The target is a DUF218 domain-containing protein from Eubacteriales, and the binder is an 84-residue minibinder.

Target sequence: MKRSVERLSFLTAGFLTANILFFSVMFRRPKVRWEQDQYDCAIVCGCRVLEDGTPSDTLKKRVEKAVELWKDRKVQYLIMSGAAVCNDQVEAEAMKRYAVKLGVPAEYILKEKQAVSTYHNLKYSGEIMKNCNFRDCVVVTSGWHLRKADHYARQNVEHYVMAAAGRPDKEKVRKSIWLHVRTNLHMYLNMWRGYY

Starting binder sequence: SFLQPHQAIFIAQMNAIIDTIKLIIKEAKEELEKAENSKKKDGENKKRIKDLKKFIKDHKKLLAAAQAFFAFMLGAFAESAARQ

In silico complex, binder last:
């Protein structure tokens, strides 16, 4: 019995170590250090749009961060990325409407309307970058989503930096912590399901 | 229906853990039987019997949890394959 208990401890430690290593190889720390004063564009990862076509509070904050970057001359163009996922509302369309409302002229806003996942957000927006001869970008998403989005940005964009959107005004710190935990649990499960 | 290398490692590790918990429970049940069949009726032997029963109960819970977790993860592997 004593040898069997020691064997269990060894196997459990090995299992935990392997999981930590696989997770760390799969999902690295987000690239958040700015190496340039200006980037060609911002890729904005979409999320839920309400049935009336208005962005969710989370999506509003993502667009607002991108608009801030554009107004501060940190990026020249905005790429709004997202299809209709939760309902008939196309995320990229709602994001563009909101950015125009905030004062960005429509000619500086490109739409990527096919992405149904974070993987597609970065893959398809990376293709738009190539077609437009954009060399580099800022990838804008929620703070709890940065690590996941960074994983796909590094695969699809040669030169990028991550930028976190602000937390919605009424969102408590506890909800933000829960979103981080839930996102990492989902990433862990997807590690075993096989990503795109 | 092709397994990725890291999925195969996961399966091997979980099988080894589950088999080891089963062995621990088996060995503890053998020790409990010896303690219950002992002619010693002192307080030390009664405490050992109580401790072994708790140990077995705790490891049965651990086994059930490990088996449930493993089954859940195998379902996730199958779901990924079905999406192709």
């Amino acid at each position: 019995m004593k040898r069997s208990v020691e064997r269990l401890s060894f196997l459990t430690a090995g299992f935990l170590t392997a999981n930590i290593l696989f997770f760390s190889v799969m999902f690295r720390r987000p690239k958040v250090r700015w190496e340039q004063d200006q980037y060609d564009c911002a890729i904005v990862c979409g999320c839920r749009v309400l049935e009336d076509g208005t962005p969710s509070d989370t999506l509003k904050k993502r667009v607002e961060k991108a608009v801030e970057l554009w107004k501060d001359r940190k990026v020249q163009y905005l790429i709004m990325s997202g299809a209709a996922v939760c309902n008939d509302q196309v995320e990229a369309e709602a994001m563009k409407r909101y950015a125009v409302k905030l004062g960005v002229p429509a000619e500086y806003i490109l739409k990527e309307k096919q992405a149904v996942s974070t993987y597609h957000n970065l893959k398809y927006s990376g293709e738009i970058m190539k077609n437009c001869n954009f060399r580099d970008c800022v990838v804008v998403t929620s703070g709890w989503h940065l690590r996941k989005a960074d994983h796909y940005a590094r695969q699809n964009v040669e030169h990028y930096v991550m930028a976190a959107a602000g937390r919605p005004d009424k969102e408590k710190v506890r909800k933000s912590i829960w979103l981080h935990v839930r996102t990492n649990l989902h990433m862990y499960l997807n590690m075993w399901r096989g990503y795109y | 229906s092709f397994l990725q290398p890291h999925q195969a490692i996961f399966i091997a590790q979980m099988n080894a853990i589950i088999d080891t918990i089963k062995l621990i429970i088996k060995e503890a049940k053998e020790e409990l039987e010896k303690a219950e069949n002992s002619k010693k009726k002192d307080g030390e032997n009664k405490k050992r019997i109580k401790d072994l029963k708790k140990f077995i109960k705790d490891h049965k819970k651990l086994l059930a949890a490990a088996q449930a977790f493993f089954a859940f993860m195998l379902g996730a592997f199958a779901e990924s394959a079905a999406r192709q």

Every structure here is modelled, and whether a mutation helps, hurts or leaves binding alone is a computed verdict, not a measurement; whether any of these designs really binds is unknown.

Start with two mutations on the binder's first helix, I17V and E31I. In the starting design, which is the first baseline, I17 packs against the target's L11 and F15, while E31 rests on the target's M1. Do these changes favour complex formation or disfavour it? Complex formation is predicted to be disfavoured: the variant ranks worse than the baseline, which stays in place. V17 still reaches L11 but loses F15, and I31 keeps its contact with M1. A likely reason is that valine, one carbon shorter, fills less of the greasy patch, though the pair was tested together and E31I may contribute.

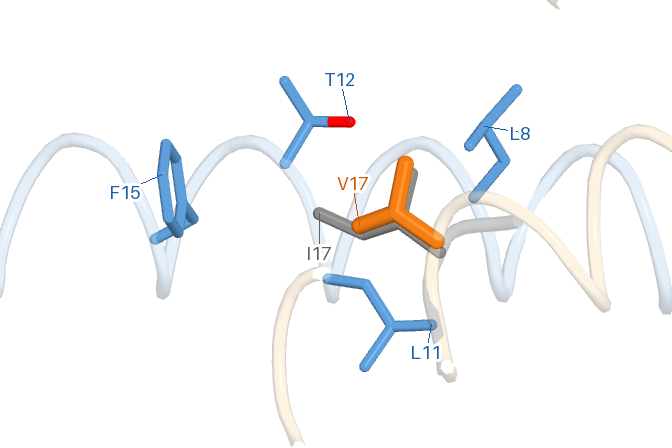
Close-up of I17V, with the old side chain in gray, the new one in orange and the target's L8, L11, T12 and F15 in blue. Dashes in these pictures mark polar contacts in a single prediction; the text follows the consensus of the predictions, so the two can differ.

Next, H6P, near the start of the first helix. H6 packs on the target's F22 and W192, and its side chain hydrogen-bonds to the backbone of M191. True or false: H6P strengthens binding to the target? True, by prediction: the variant ranks better and becomes the new baseline. P6 itself makes only slight contact with W192. The gains are next door, where the binder's Q4 hydrogen-bonds to the backbone of W192 and packs on G194, and P5 packs on F22. Perhaps proline resettles this end of the binder, but that is an inference from its neighbours' contacts.

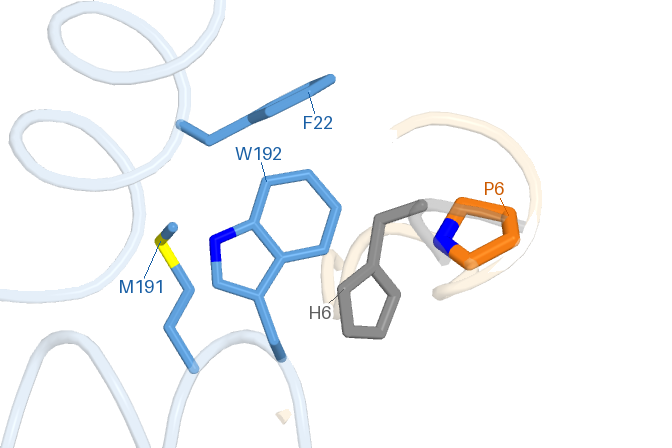
Close-up of H6P beside the target's F22, M191 and W192.

Back to position 17, now with I17N. In the baseline, I17 still sits against the target's L11 and F15. What is the best estimate: does asparagine here strengthen, weaken or preserve binding? It weakens it, by this estimate, and by a large margin, so the baseline stands. N17 only grazes L8, L11 and T12, and the whole pose shifts. P6 picks up W192, but Q4 loses its contacts with W192 and G194, and P5 loses F22. The probable cause is a polar side chain placed among greasy ones.

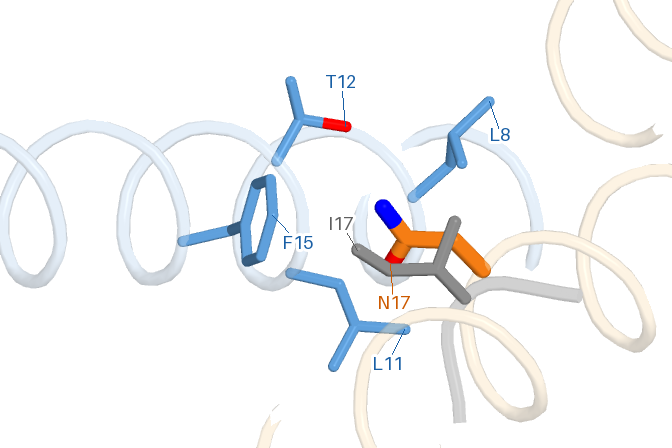
Close-up of I17N with the target's L8, L11, T12 and F15.

Now the tail end of the second helix, with A82Q and R83I. Neither A82 nor R83 has a lasting contact with the target in the baseline. How do these mutations rate as a modification to the binder? Neutral, most likely; the variant ranks about level and the baseline is kept. Q82 still touches nothing steadily, and I83 only skims the target's V116 and S117. The binder's E79 loses its salt bridge with the target's R193, yet the predicted ranking hardly moves, which suggests that this charge pair matters little here.

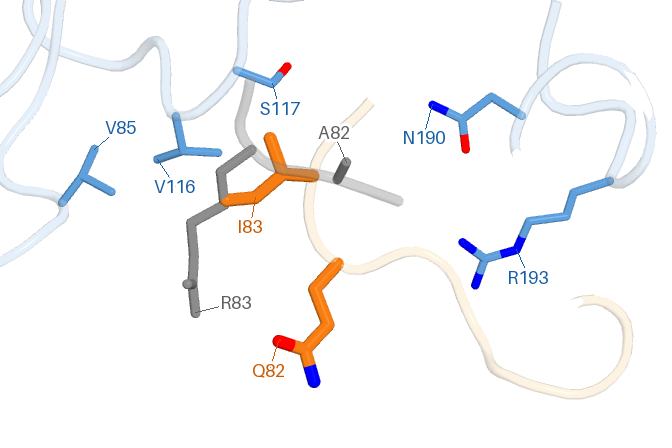
Close-up of R83I and A82Q near the target's V85, V116, S117, N190 and R193.

Next come E27Q, on the first helix, and R83Y, at the tail. E27 packs on the target's M1 and hydrogen-bonds to both the backbone of M1 and S4; R83 has no steady contact. Suppose you need a binder at least as good as the baseline: does this variant clear the bar? Yes, it is predicted to match it, though the baseline is not replaced. Q27 keeps every one of E27's contacts, and Y83 finds none. Glutamine is nearly the same size as glutamate and can still hydrogen-bond, so the negative charge seems dispensable.

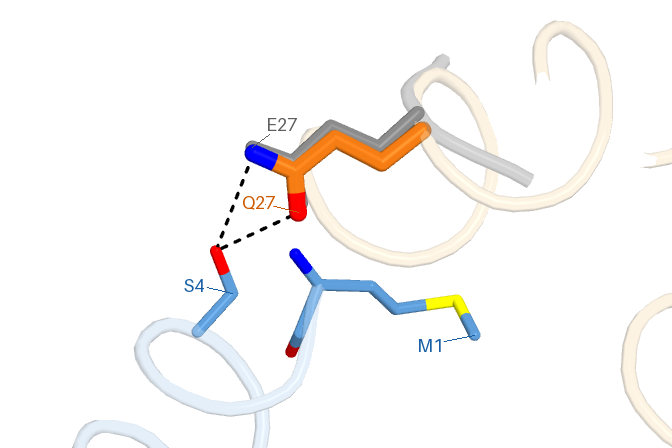
Close-up of E27Q with the target's M1 and S4.

Two more mutations on the first helix arrive together, P5F and T20S. P5 packs on the target's F22, M191 and W192, while T20 packs on R7 and L8 and hydrogen-bonds to R7. Is complex formation favoured or disfavoured? It is predicted to be favoured; the variant ranks better and becomes the baseline. The contacts alone don't explain why. F5 touches nothing steadily, S20 keeps only L8, and Q4 and Q7 lose their hydrogen bonds to the backbone of W192. In the shifted pose, though, the binder's F2 reaches Y196 and L3 packs on F22 and Y196. That greasy contact may compensate, but neither mutation can be credited alone.

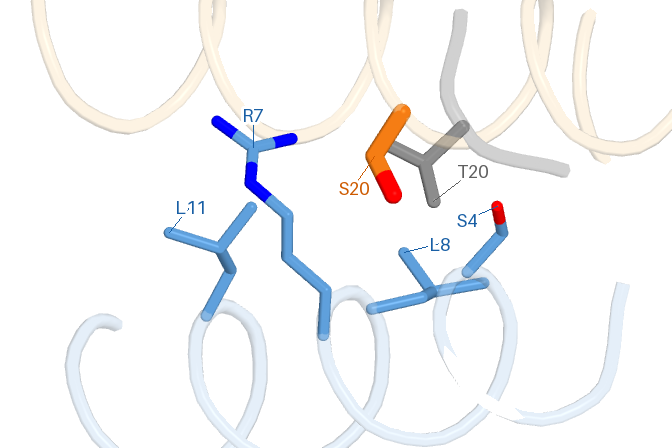
Close-up of T20S with the target's S4, R7, L8 and L11.

Over to the second helix, with M73F and A76L. M73 packs on the target's L189 and W192, and A76 on W192. True or false: this pair strengthens binding? True, by prediction: the variant ranks better and is carried forward as the baseline. F73 keeps both old contacts and adds Y188; L76 keeps W192 and adds L189 and R193. Nearby, E79 and R83 give up hydrogen bonds to Y195, while R83 gains one to the backbone of G194. Larger nonpolar side chains probably cover more of this aromatic surface, but the two changes are not separated.

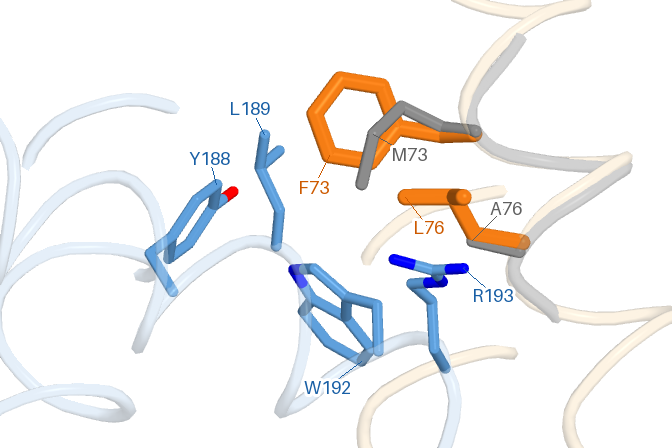
Close-up of M73F and A76L with the target's Y188, L189, W192 and R193.

What about Q7D and A16F, both on the first helix? Q7 packs on the target's W192, and A16 on L11. Would you estimate that they strengthen, weaken or preserve binding? They weaken it, by this estimate, and severely; the baseline stays. The model no longer places the binder with any confidence, so there are no new contacts worth reading. An added negative charge at 7 or extra bulk at 16 could each be to blame, and this test cannot say which.

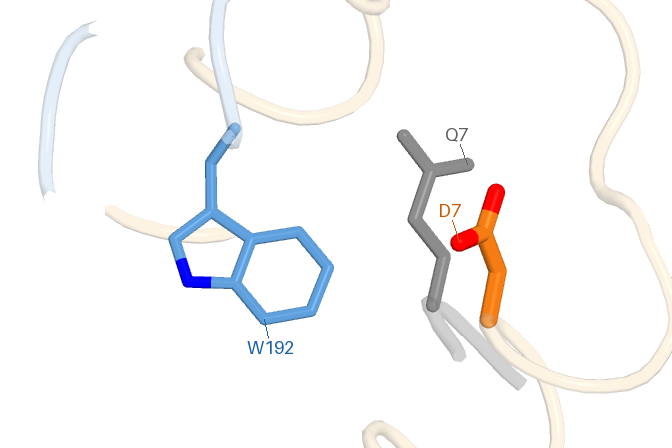
Close-up of Q7D beside the target's W192, with the variant laid onto the earlier design's pose.

Position 17 again, this time I17R. I17 packs on the target's L11 and F15, as before. How does arginine rate as a modification? Harmful, most likely, and strongly so; the baseline is unchanged. R17 does hydrogen-bond to T12 and still packs on F15, but it loses L11. Elsewhere F10 loses N19, E79 no longer packs on R193, and R83 loses its hydrogen bond to the backbone of G194. One new hydrogen bond probably can't repay the cost of putting a charge in a greasy patch.

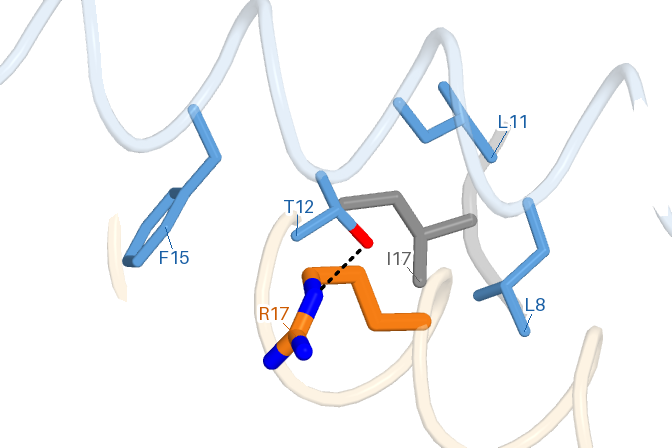
Close-up of I17R with the target's L8, L11, T12 and F15.

Consider P6L together with E27D, both on the first helix. P6 now packs on the target's F22 and W192; E27 hydrogen-bonds to S4 and the backbone of M1. Does this variant do at least as well as the baseline? Yes, it is predicted to match it, without displacing it. L6 keeps F22 and W192 and adds M26, whereas D27, a shorter acid, barely reaches S4. Around them, F2 trades Y196 for V25, L3 trades F22 for W192, I9 gains F22 and S20 loses L8. Gains and losses may cancel out.

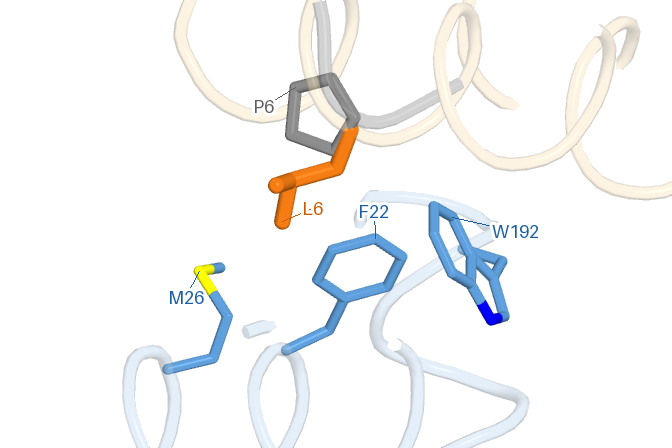
Close-up of P6L with the target's F22, M26 and W192.

Next, S20T and L23E, one helical turn apart. S20 packs on the target's L8, and L23 only brushes S4. Is complex formation favoured, disfavoured or unaffected? It is predicted to be unaffected, and the baseline stays. T20 touches R7 as well as L8, and E23 forms a salt bridge with R7, a natural match of opposite charges. R83 meanwhile swaps its packing on G194 for a hydrogen bond to Y195. The new charge pair brings no predicted gain, perhaps because it lies in the open, at the edge of the contact.

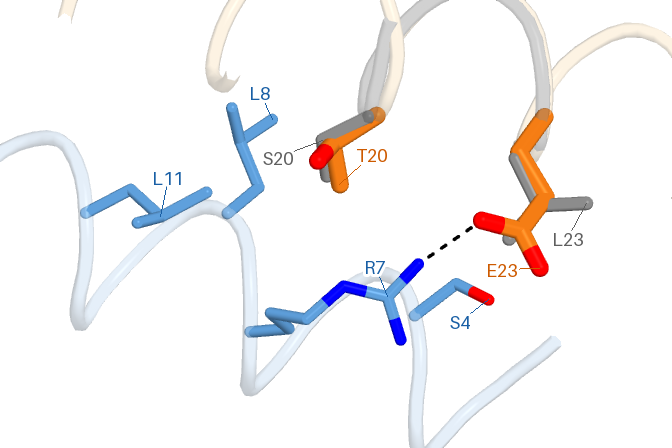
Close-up of S20T and L23E with the target's S4, R7, L8 and L11.

S20Q comes alone, so its effect is easier to read. S20 packs on the target's L8. True or false: glutamine here strengthens binding? False; binding is predicted to be essentially unchanged, and the baseline holds. Q20 hydrogen-bonds to the backbone of S4 and packs on R7, L8 and L11, and Q13 gains a hydrogen bond to the backbone of G14. Against that, E27 loses its bond to the backbone of M1, and R83 exchanges its contacts with G194 for a hydrogen bond to Y195. The local gain is probably offset elsewhere.

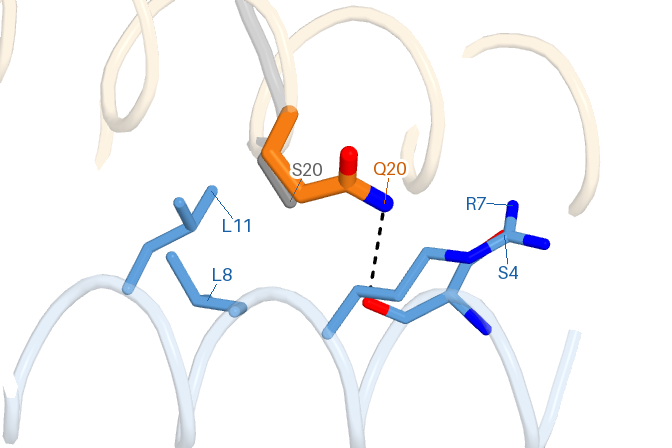
Close-up of S20Q with the target's S4, R7, L8 and L11.

Then E79D and S80Q, late in the second helix. E79 packs on the target's R193 and forms a salt bridge with it; S80 packs on R193 too. Do these strengthen, weaken or preserve binding? They preserve it, by this estimate, and the baseline remains. D79 has no steady contact, probably because its side chain is shorter, while Q80 still packs on R193. L76 also loses L189, and R83 loses G194. Once more the salt bridge disappears without a predicted penalty.

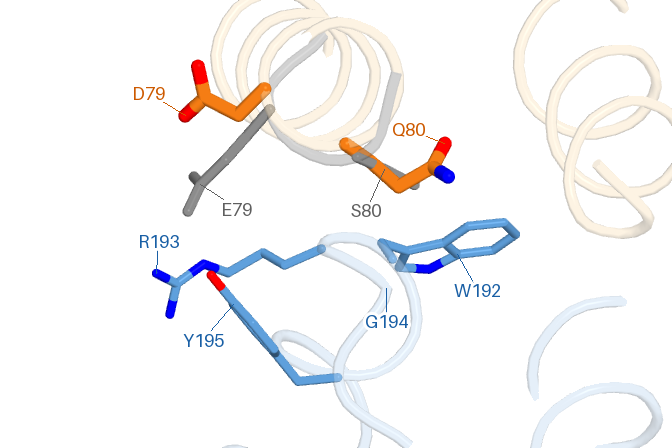
Close-up of S80Q and E79D with the target's W192, R193, G194 and Y195.

Now two tryptophans, F10W on the first helix and F72W on the second. F10 packs on the target's F15, N19 and W192; F72 barely meets L189. How do they rate? Neutral, most likely, so the baseline stays. W10 keeps F15 and W192 and hydrogen-bonds to N19 and Y188, and W72 packs on L189. But F69 loses F15, L76 loses W192 and R83 loses G194. The larger rings may simply crowd out neighbouring contacts.

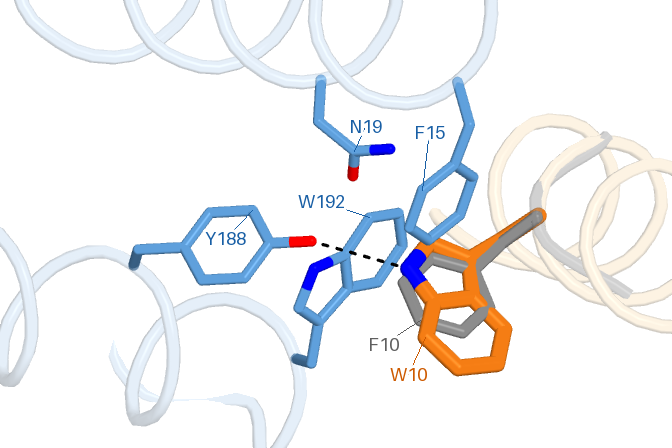
Close-up of F10W with the target's F15, N19, Y188 and W192.

Finally for this pairing of helices, S20T with F73A. S20 packs on the target's L8, and F73 on Y188, L189 and W192. Does the variant hold up against the baseline? No, it is predicted to fall short, and the baseline is kept. T20 gains R7, but A73 has no steady contact at all, F10 loses N19, and R83 trades its hydrogen bond to the backbone of G194 for one to Y195. The lost aromatic ring is the likelier culprit, since S20T looked harmless alongside L23E.

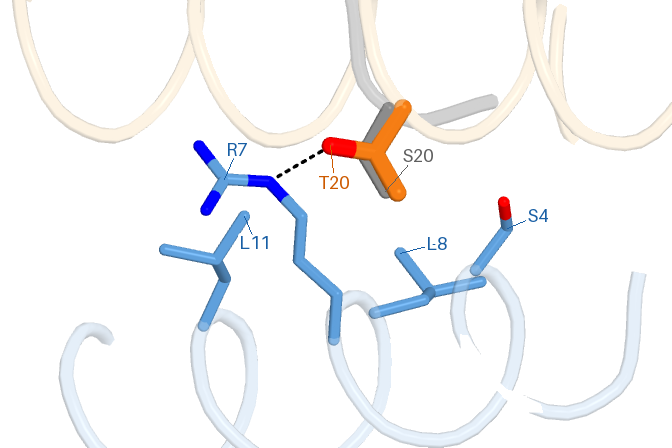
Close-up of S20T with the target's S4, R7, L8 and L11.

The best design overall therefore carries H6P, P5F, T20S, M73F and A76L, and is predicted to bind far better than the starting design.

Final binder sequence: SFLQFPQAIFIAQMNAIIDSIKLIIKEAKEELEKAENSKKKDGENKKRIKDLKKFIKDHKKLLAAAQAFFAFFLGLFAESAARQ

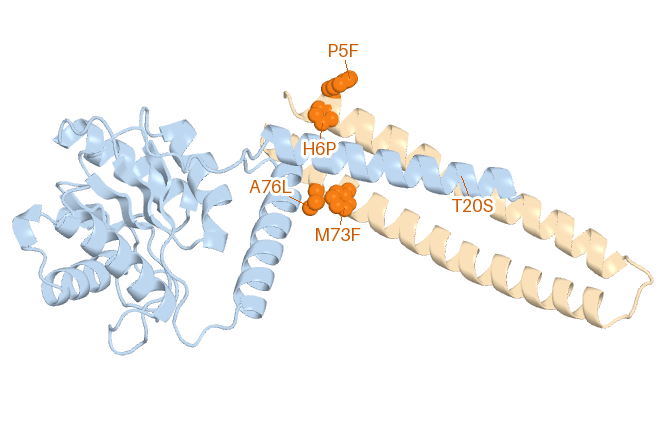
The whole final complex, with the target in pale blue, the binder in pale orange and the side chains that differ from the start as orange spheres.

What does this target want from a binder? The predictions favor a greasy, well-fitted face across two helices. Position 17 is the clearest case: isoleucine suits the target's L11 and F15, asparagine and arginine are each strongly disfavoured, and even valine ranks worse, though E31I came with it. At 73, a large nonpolar side chain, ideally aromatic, looks right against Y188, L189 and W192, with leucine at 76 beside it; both lessons rest on paired changes. At 10, either phenylalanine or tryptophan seems to serve. At 6, proline improves on histidine, and leucine appears to do as well.

Polar contacts at the rim look more forgiving. Position 20 accepts serine or glutamine, and probably threonine; position 27 seems to tolerate glutamate, glutamine or aspartate; and the salt bridge from 79 to the target's R193 can apparently go. So the predictions favor filling the nonpolar patches first, keeping polar or charged groups away from 17, avoiding a small residue at 73, and treating the combination of aspartate at 7 and phenylalanine at 16 with caution. An extra hydrogen bond or salt bridge at the edge is not, by itself, a reason to expect tighter binding.